The starting design is a 94-residue helical minibinder, and its target is a MerR-like DNA binding protein from Hyphomicrobiales.

Starting design: HKKLSKEELVDKFIKKFELYMEEKKKGNKPATKKILKELKEFQEKIEFDSELIKDLQEKFAELLEKYGEDDEDDEFDDYFDNMMKKIKKFEKNQ

Target: MKQLLASAADERVTARFVRFLVAEGVIPPPRGGRANADYGEDHLSGIRRYLSLRGLGLSASRVKEIVAGTAGDSVPVQIAPGITLIIDPQKVVRPPNADDILHTLKQVLDLIAPEDGADA

The predicted pose of the binder on its target:
Amino acid sequence: MKQLLASAADERVTARFVRFLVAEGVIPPPRGGRANADYGEDHLSGIRRYLSLRGLGLSASRVKEIVAGTAGDSVPVQIAPGITLIIDPQKVVRPPNADDILHTLKQVLDLIAPEDGADA
Amino acid sequence: HKKLSKEELVDKFIKKFELYMEEKKKGNKPATKKILKELKEFQEKIEFDSELIKDLQEKFAELLEKYGEDDEDDEFDDYFDNMMKKIKKFEKNQ
Repeated sequence: MKQLLASAADERVTARFVRFLVAEGVIPPPRGGRANADYGEDHLSGIRRYLSLRGLGLSASRVKEIVAGTAGDSVPVQIAPGITLIIDPQKVVRPPNADDILHTLKQVLDLIAPEDGADA
Repeated sequence: HKKLSKEELVDKFIKKFELYMEEKKKGNKPATKKILKELKEFQEKIEFDSELIKDLQEKFAELLEKYGEDDEDDEFDDYFDNMMKKIKKFEKNQ
């Protein structure tokens, strides 16, 4: 546990928080016995993924579904009024090609919500 | 005689957890002992269902992300871990 908390380097990551995430199924239980609980890099990665998704404004229940693999669905992320991205975190390329994505998004918005009177 | 809604039950329960964490930060051992006893008594009266559990888990996540605490609070941690195990067992049986 202590090594995991030191590696996380985040005041929100306490032993209680880690055990909460285990209980929620967000990260797997530690390996080893009760007295020799072993937390590794997979636990650290899961904690960071959880906190990153929470930072995007997702509810804890939604993050739980995504990280535990029980979400059959993609993740909706509102980026502007009336505009929501639907992201499948299991299929998205890492790192995503942001320039290509933004170009396609602009083309879609120009088709669906063109500027009124902009056709000069 | 007014029955508390599920939302009111969750809010009341979470407020006791918040008070526990605030008094713990102050080092107020008599207050934390009293509040922990009240939490245990309150939990015994709560009937878990899927809606109540989902709301509790959301608010616990918010609470734990807000309060960075020393992990050397064995009595509280035993209580909290046991409660989370009961919630997990309920979810598996649904």

Every structure and every change in binding described here is a computational prediction, with no measurement behind it.

The binder lays its third and fourth helices against the target. In the middle of the interface, binder residues Phe60, Ala61, Leu64, Phe80 and Met84 gather around the target's Phe20. Around this hydrophobic center, acidic binder side chains meet basic ones on the target: Glu58 and Glu65 pair with Arg54, Asp77 with Arg16 and Arg19, Asp81 with Arg19, and Glu91 with Lys64.

Each variant carries a substitution in the binder and is compared with its parent, the best design up to that point. The starting design is the first parent.

## Variant 1: Ala61 to Gly

Changing Ala61 to Gly sends computed binding sharply down. In the parent, this helix 3 alanine rests against the target's Phe20, whereas the variant cannot be placed on the target with confidence. Glycine removes the methyl group and also makes a helix more flexible, so the loss may come from poorer packing, a less stable helix, or both.

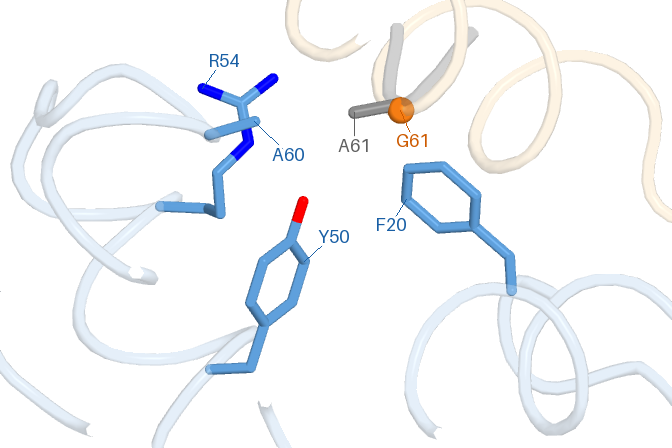
Ala61 to Gly, with the old side chain in gray, the new residue in orange, and target residues Phe20, Tyr50, Arg54 and Ala60 in blue. These views use one predicted model apiece and draw its polar contacts as dashes; the text counts only contacts that most of the models share.

## Variant 2: Glu18 to Asp

With Glu18 to Asp, computed binding goes down. The position lies in helix 1, and neither side chain keeps up any contact with the target. Elsewhere, binder Lys85 is no longer close to the target's Arg34, but separating like charges should do no harm. The contacts do not explain this result, though aspartate's lower helix propensity could play a part.

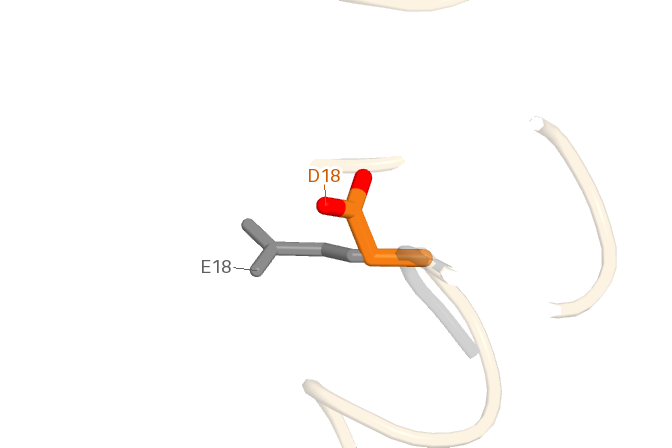
Glu18 to Asp, with no target residue near enough to be drawn.

## Variant 3: Lys85 to Tyr

Lys85 to Tyr leaves computed binding about where it was. The lysine, on helix 4, sits near the target's Arg34, which is also positively charged. Tyrosine removes that pairing but forms no lasting contact of its own. The apparent repulsion probably costs little, as is common when flexible charged side chains can move apart.

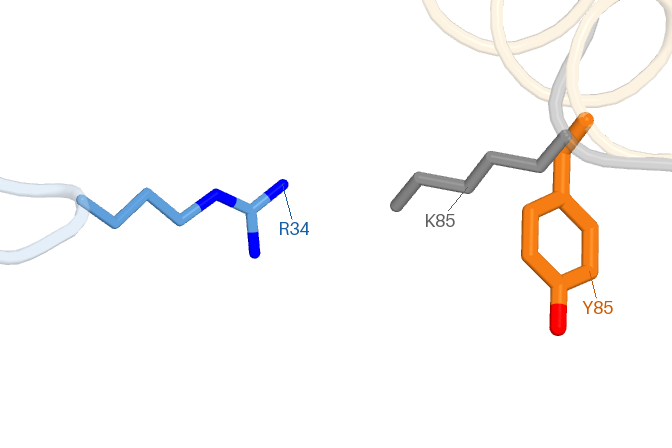
Lys85 to Tyr, shown with the target's Arg34.

## Variant 4: Met84 to Leu

Computed binding holds roughly steady when Met84 changes to Leu. From helix 4, the methionine touches the target's Phe20, Ala23 and Glu24, and leucine keeps Phe20 and Ala23. Binder Glu65 also loses touch with target Phe17, as does binder Phe80 with target Phe20. The position seems to tolerate another hydrophobic residue of similar size, but there is no gain and Met84 stays.

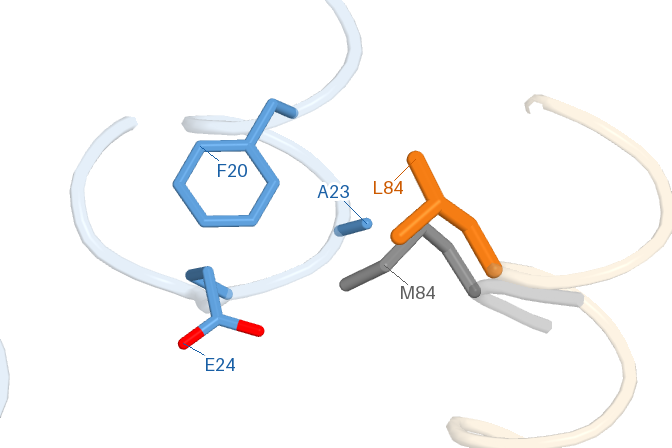
Met84 to Leu, with target residues Phe20, Ala23 and Glu24.

## Variant 5: Ala61 to Val

Ala61 to Val takes computed binding a long way down. The parent's contact between alanine and the target's Phe20 gives way to a complex with no reliable arrangement. Valine is more hydrophobic, but it branches right next to the backbone, which makes it both wider and less suited to a helix. A likely reading is that helix 3 lies too close to the target to accept that width.

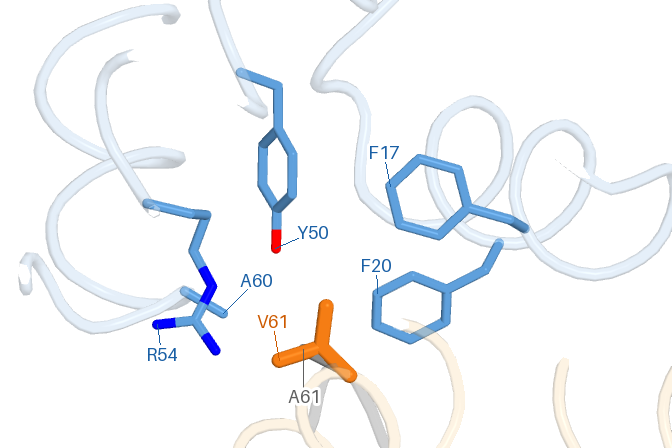
Ala61 to Val, with the target's Phe17, Phe20, Tyr50, Arg54 and Ala60.

## Variant 6: Glu58 to Tyr

On changing Glu58 to Tyr, computed binding goes down steeply. This helix 3 glutamate forms a salt bridge with the target's Arg54, lies against Ser59 and Ala60, and hydrogen bonds to the backbone of Ala60 and Ser61. With tyrosine, the prediction settles on no clear binding mode. A carboxylate is well suited to accepting hydrogen bonds from backbone NH groups at the start of a target helix, and a bulky neutral ring probably cannot take over that role.

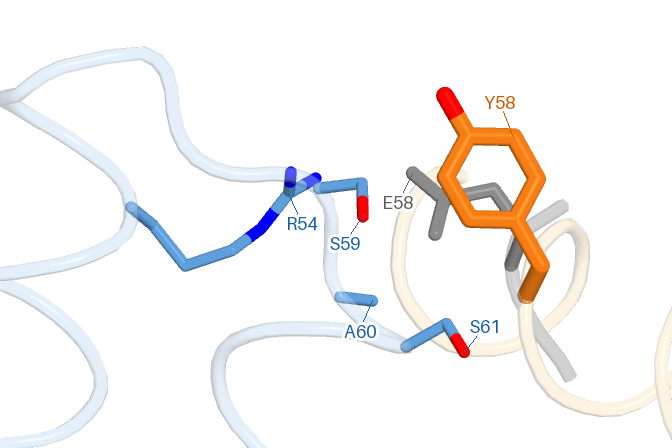
Glu58 to Tyr, beside target residues Arg54, Ser59, Ala60 and Ser61.

## Variant 7: Phe80 to Met

Phe80 to Met brings a large drop in computed binding. In the parent, the ring extends from helix 4 to the target's Arg16 and Phe20. The variant's placement is too uncertain for its contacts to be read. Hydrophobicity alone appears insufficient here, perhaps because a flat, rigid ring fits against an arginine and another aromatic better than a flexible chain does.

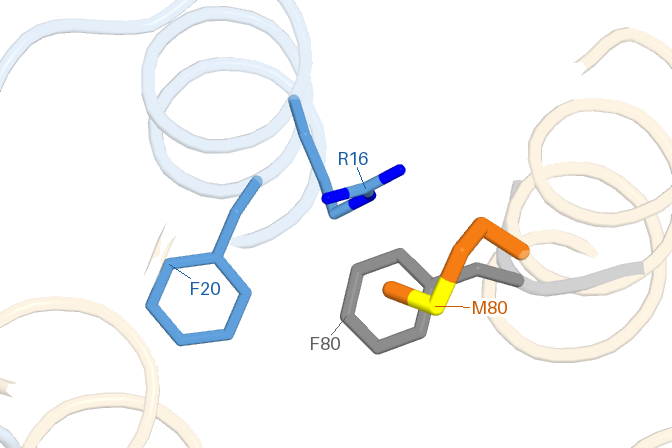
Phe80 to Met, with the variant laid onto the parent's pose beside the target's Arg16 and Phe20.

## Variant 8: Ala61 to Trp

Computed binding goes far down with Ala61 to Trp. Where alanine fits against the target's Phe20, the large indole yields no dependable docked structure, most plausibly because it holds the surfaces apart. Glycine, valine and tryptophan all fare badly here, which suggests a need for a side chain that is small and favors a helix.

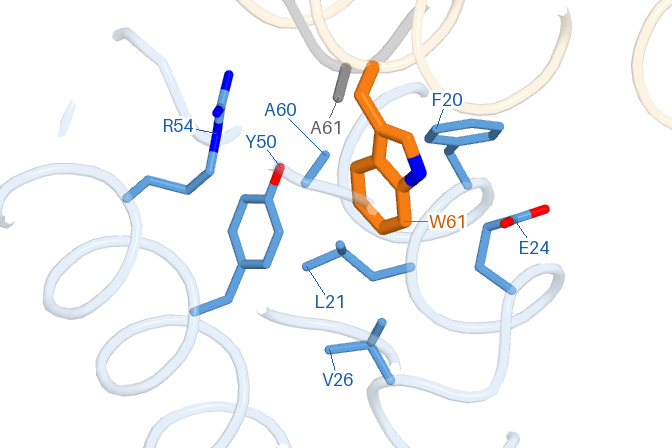
Ala61 to Trp, among target residues including Phe20, Leu21, Glu24, Tyr50 and Arg54.

## Variant 9: Glu91 to Gln

Changing Glu91 to Gln makes little difference to computed binding. The glutamate, late in helix 4, forms a salt bridge with the target's Lys64, while the neutral glutamine only grazes it. That bridge seems to contribute little overall. Ion pairs at the edge of an interface often behave this way, because water solvates the separate charges well.

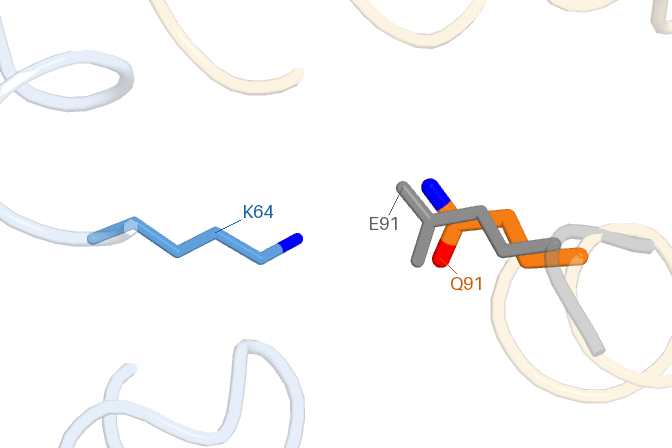
Glu91 to Gln, shown with the target's Lys64.

## Variant 10: Glu65 to Lys

The binder substitution Glu65 to Lys drives computed binding strongly down. From helix 3, the glutamate touches the target's Phe17, hydrogen bonds to Tyr50 and forms a salt bridge with Arg54. No trustworthy complex emerges for the lysine variant. Reversing the charge would put a positive group beside target Arg54, so attraction probably turns into repulsion.

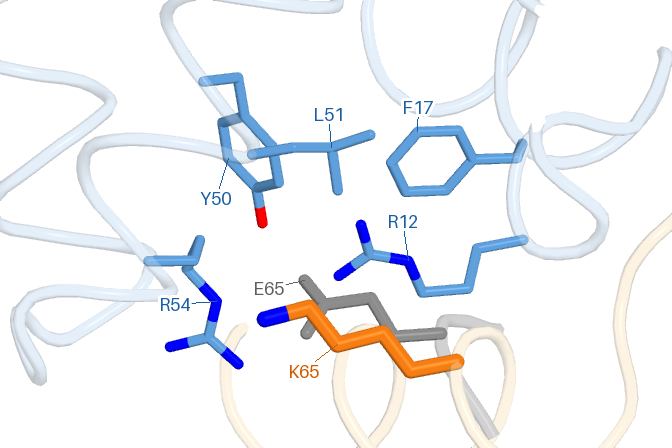
Glu65 to Lys, overlaid on the parent's pose, with target residues Arg12, Phe17, Tyr50, Leu51 and Arg54.

## Variant 11: Lys85 to Asp

After Lys85 to Asp, computed binding is essentially unchanged. On paper, this reversal replaces a like charge near the target's Arg34 with an opposite one, but the short aspartate finds no stable partner on the target. Together with the tyrosine variant, this suggests that position 85 has little influence on the interface.

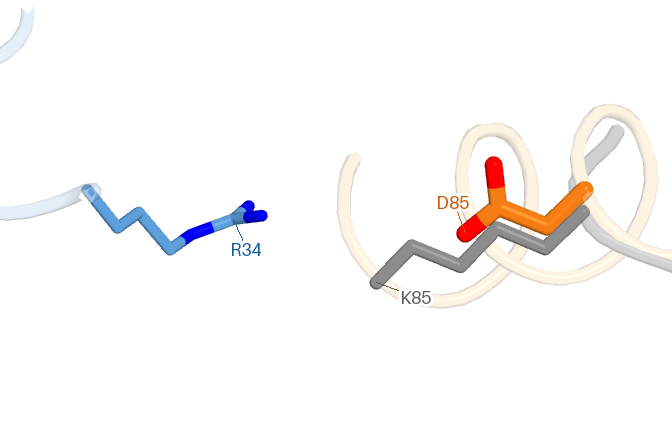
Lys85 to Asp, shown with the target's Arg34.

## Variant 12: Phe76 to Met

Phe76 to Met moves computed binding down. Both side chains, on helix 4, lie against the target's Arg16, but the surroundings shift. Binder Lys88 now touches target Ala23 and hydrogen bonds to its backbone, binder Asp81 loses its packing against target Arg19, and binder Lys85 is no longer near target Arg34. The new contacts evidently do not compensate, and the phenyl ring may simply be the better surface for Arg16.

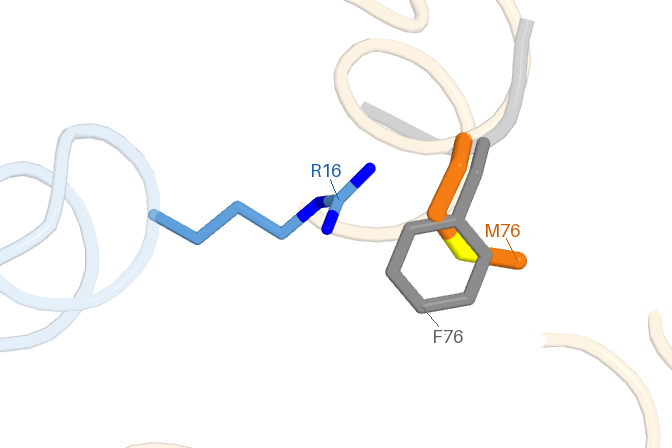
Phe76 to Met, next to the target's Arg16.

## Variant 13: Asp77 to Trp

With Asp77 to Trp, computed binding goes down by a wide margin. The parent's aspartate, on helix 4, forms salt bridges with the target's Arg16 and Arg19, and the variant has no well-defined position on the target. Tryptophan can stack on arginine in other settings. Here the lost negative charge, the added bulk, or both probably outweigh any such benefit.

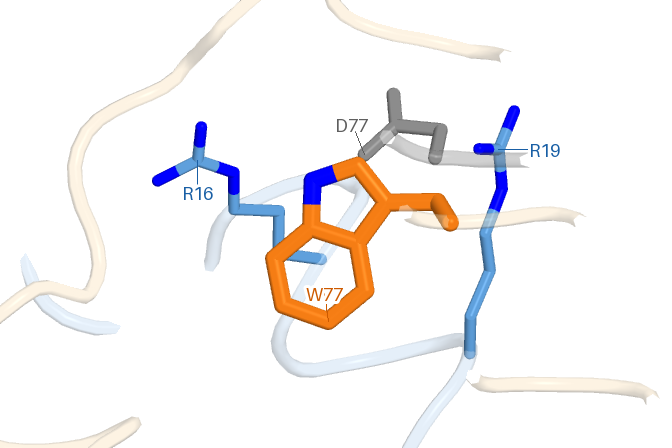
Asp77 to Trp, with the target's Arg16 and Arg19.

## Variant 14: Glu58 to Asp

Glu58 to Asp sends computed binding up. Aspartate keeps the hydrogen bonds to the backbone of the target's Ala60 and Ser61 and adds one to the Ser61 side chain. It gives up the salt bridge with Arg54 and the packing against Ser59 and Ala60. Elsewhere, binder Lys54 gains a salt bridge with the target's Glu65, and the binder's own Glu65 comes against target Arg12.

Read alongside the tyrosine variant, this suggests that a carboxylate at the start of the target helix matters more than its link to Arg54. The shorter side chain may hold that group in place with less flexibility to lose. This variant becomes the parent.

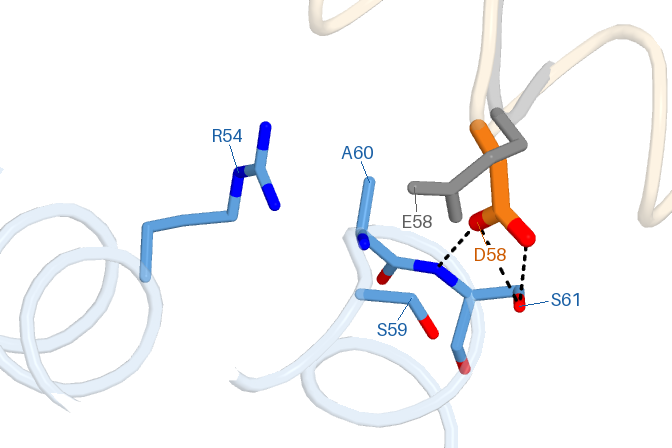
Glu58 to Asp, beside target residues Arg54, Ser59, Ala60 and Ser61.

## Variant 15: Phe42 to Ile

Computed binding stays about level with Phe42 to Ile. The position belongs to helix 2, and neither residue engages the target consistently. Exchanging one hydrophobic side chain for another here apparently leaves the binding face undisturbed. The substitution is not carried forward.

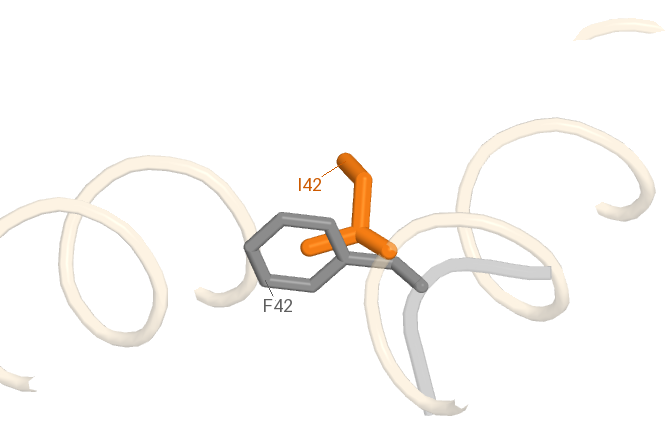
Phe42 to Ile, with no target residue within drawing distance.

## Variant 16: Gln57 to Thr

When Gln57 changes to Thr, computed binding goes up. The glutamine, on helix 3, touches the target's Glu24 and hydrogen bonds to it. Threonine does the same and also fits against target Ala60 and Ser61, the residues that binder Asp58 holds. Its compact branch offers both a hydroxyl and a methyl group, which plausibly adds packing while preserving the polar contact. Thr57 joins Asp58 in the parent.

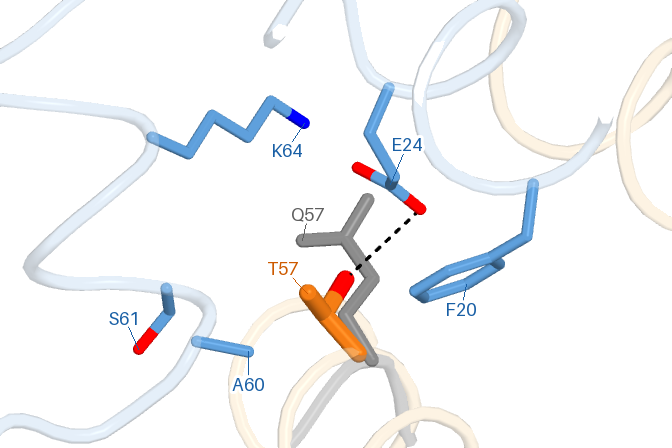
Gln57 to Thr, with the target's Phe20, Glu24, Ala60, Ser61 and Lys64.

## Variant 17: Gly68 to Pro

Computed binding goes up with Gly68 to Pro. In the loop after helix 3, the glycine only brushes the target's Glu11 and Thr14, and proline touches these and Arg12 just as lightly. Binder Glu65 actually loses its packing against target Arg12 and its hydrogen bond to target Tyr50, so the contacts do not account for the gain. One possibility is that proline restricts the loop to a shape suited to the complex. The parent now carries Thr57, Asp58 and Pro68.

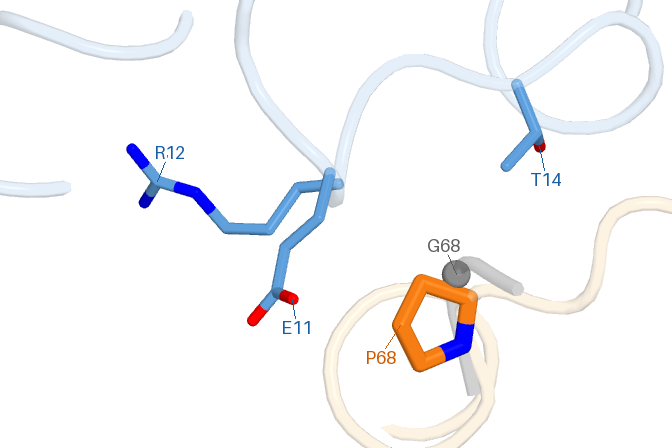
Gly68 to Pro, near target residues Glu11, Arg12 and Thr14.

## Variant 18: Phe76 to Trp

Phe76 to Trp pulls computed binding far down. Tryptophan still lies against the target's Arg16, but binder Asp77 loses its salt bridge to that arginine, and binder Thr57 loses both its hydrogen bond and its packing with target Glu24. New contacts form from binder Met21 to target Arg16, and from binder Phe80 and Lys88 to target Ala23. The larger ring seems to shift the interface at the expense of more valuable interactions. Since methionine also does worse, phenylalanine's size and shape may both matter.

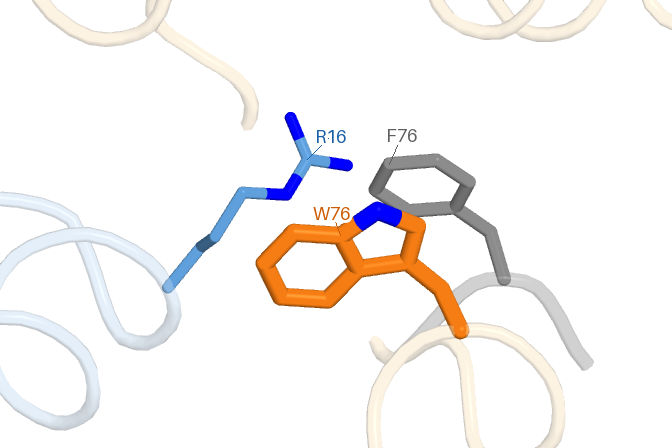
Phe76 to Trp, next to the target's Arg16.

## Variant 19: Thr57 to Met

Changing Thr57 to Met brings computed binding down. Methionine still touches the target's Glu24, but the hydrogen bond is gone, along with the contacts to target Ala60 and Ser61. This supports the idea that the position benefits from a compact side chain that can donate a hydrogen bond. Thr57 stays.

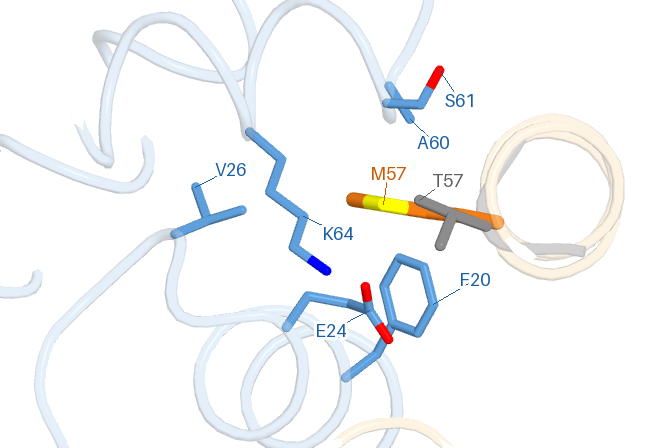
Thr57 to Met, with the target's Phe20, Glu24, Val26, Ala60, Ser61 and Lys64.

## The resulting design and what the target wants

The best design overall is variant 17, which combines Glu58 to Asp, Gln57 to Thr and Gly68 to Pro. Its computed binding is far above that of the starting design, and its interface is predicted with confidence.

Final design: HKKLSKEELVDKFIKKFELYMEEKKKGNKPATKKILKELKEFQEKIEFDSELIKDLTDKFAELLEKYPEDDEDDEFDDYFDNMMKKIKKFEKNQ

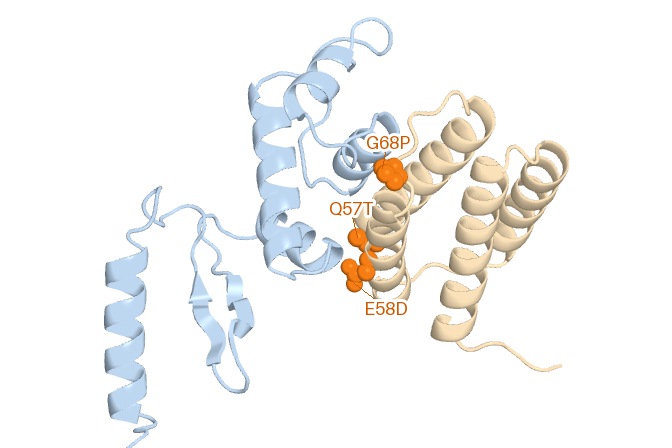
The whole final complex, with the target in pale blue, the binder in pale orange, and the side chains that differ from the start as orange spheres.

The predictions favor a closely fitted hydrophobic patch around the target's Phe20, built from binder Phe60, Ala61, Leu64, Phe80 and Met84. Position 61 does best with alanine, while position 84 accepts methionine or leucine. Phenylalanine is preferred at 76 and 80, against the target's Arg16. Binder Phe60 and Leu64 are never varied, so their importance is inferred from contacts alone.

Around that patch, the predictions favor acidic binder residues facing the target's arginines: Asp77 toward Arg16 and Arg19, Glu65 toward Arg54, and the untested Asp81 toward Arg19. Where the target's Ala60 and Ser61 begin a helix, short polar side chains do best, with binder Asp58 bonding to the backbone and binder Thr57 packing alongside while holding target Glu24. Proline is favored over glycine at binder loop position 68, although it hardly meets the target.

The changes to avoid, by these predictions, are added bulk or glycine at binder position 61, methionine at 76 or 80, tryptophan at 76, large aromatics in place of the acids at 58 and 77, a positive charge at 65, and a long nonpolar side chain at 57. Even away from the interface, aspartate at 18 carries a cost. The substitutions tried at 42, 85 and 91 make little difference to computed binding.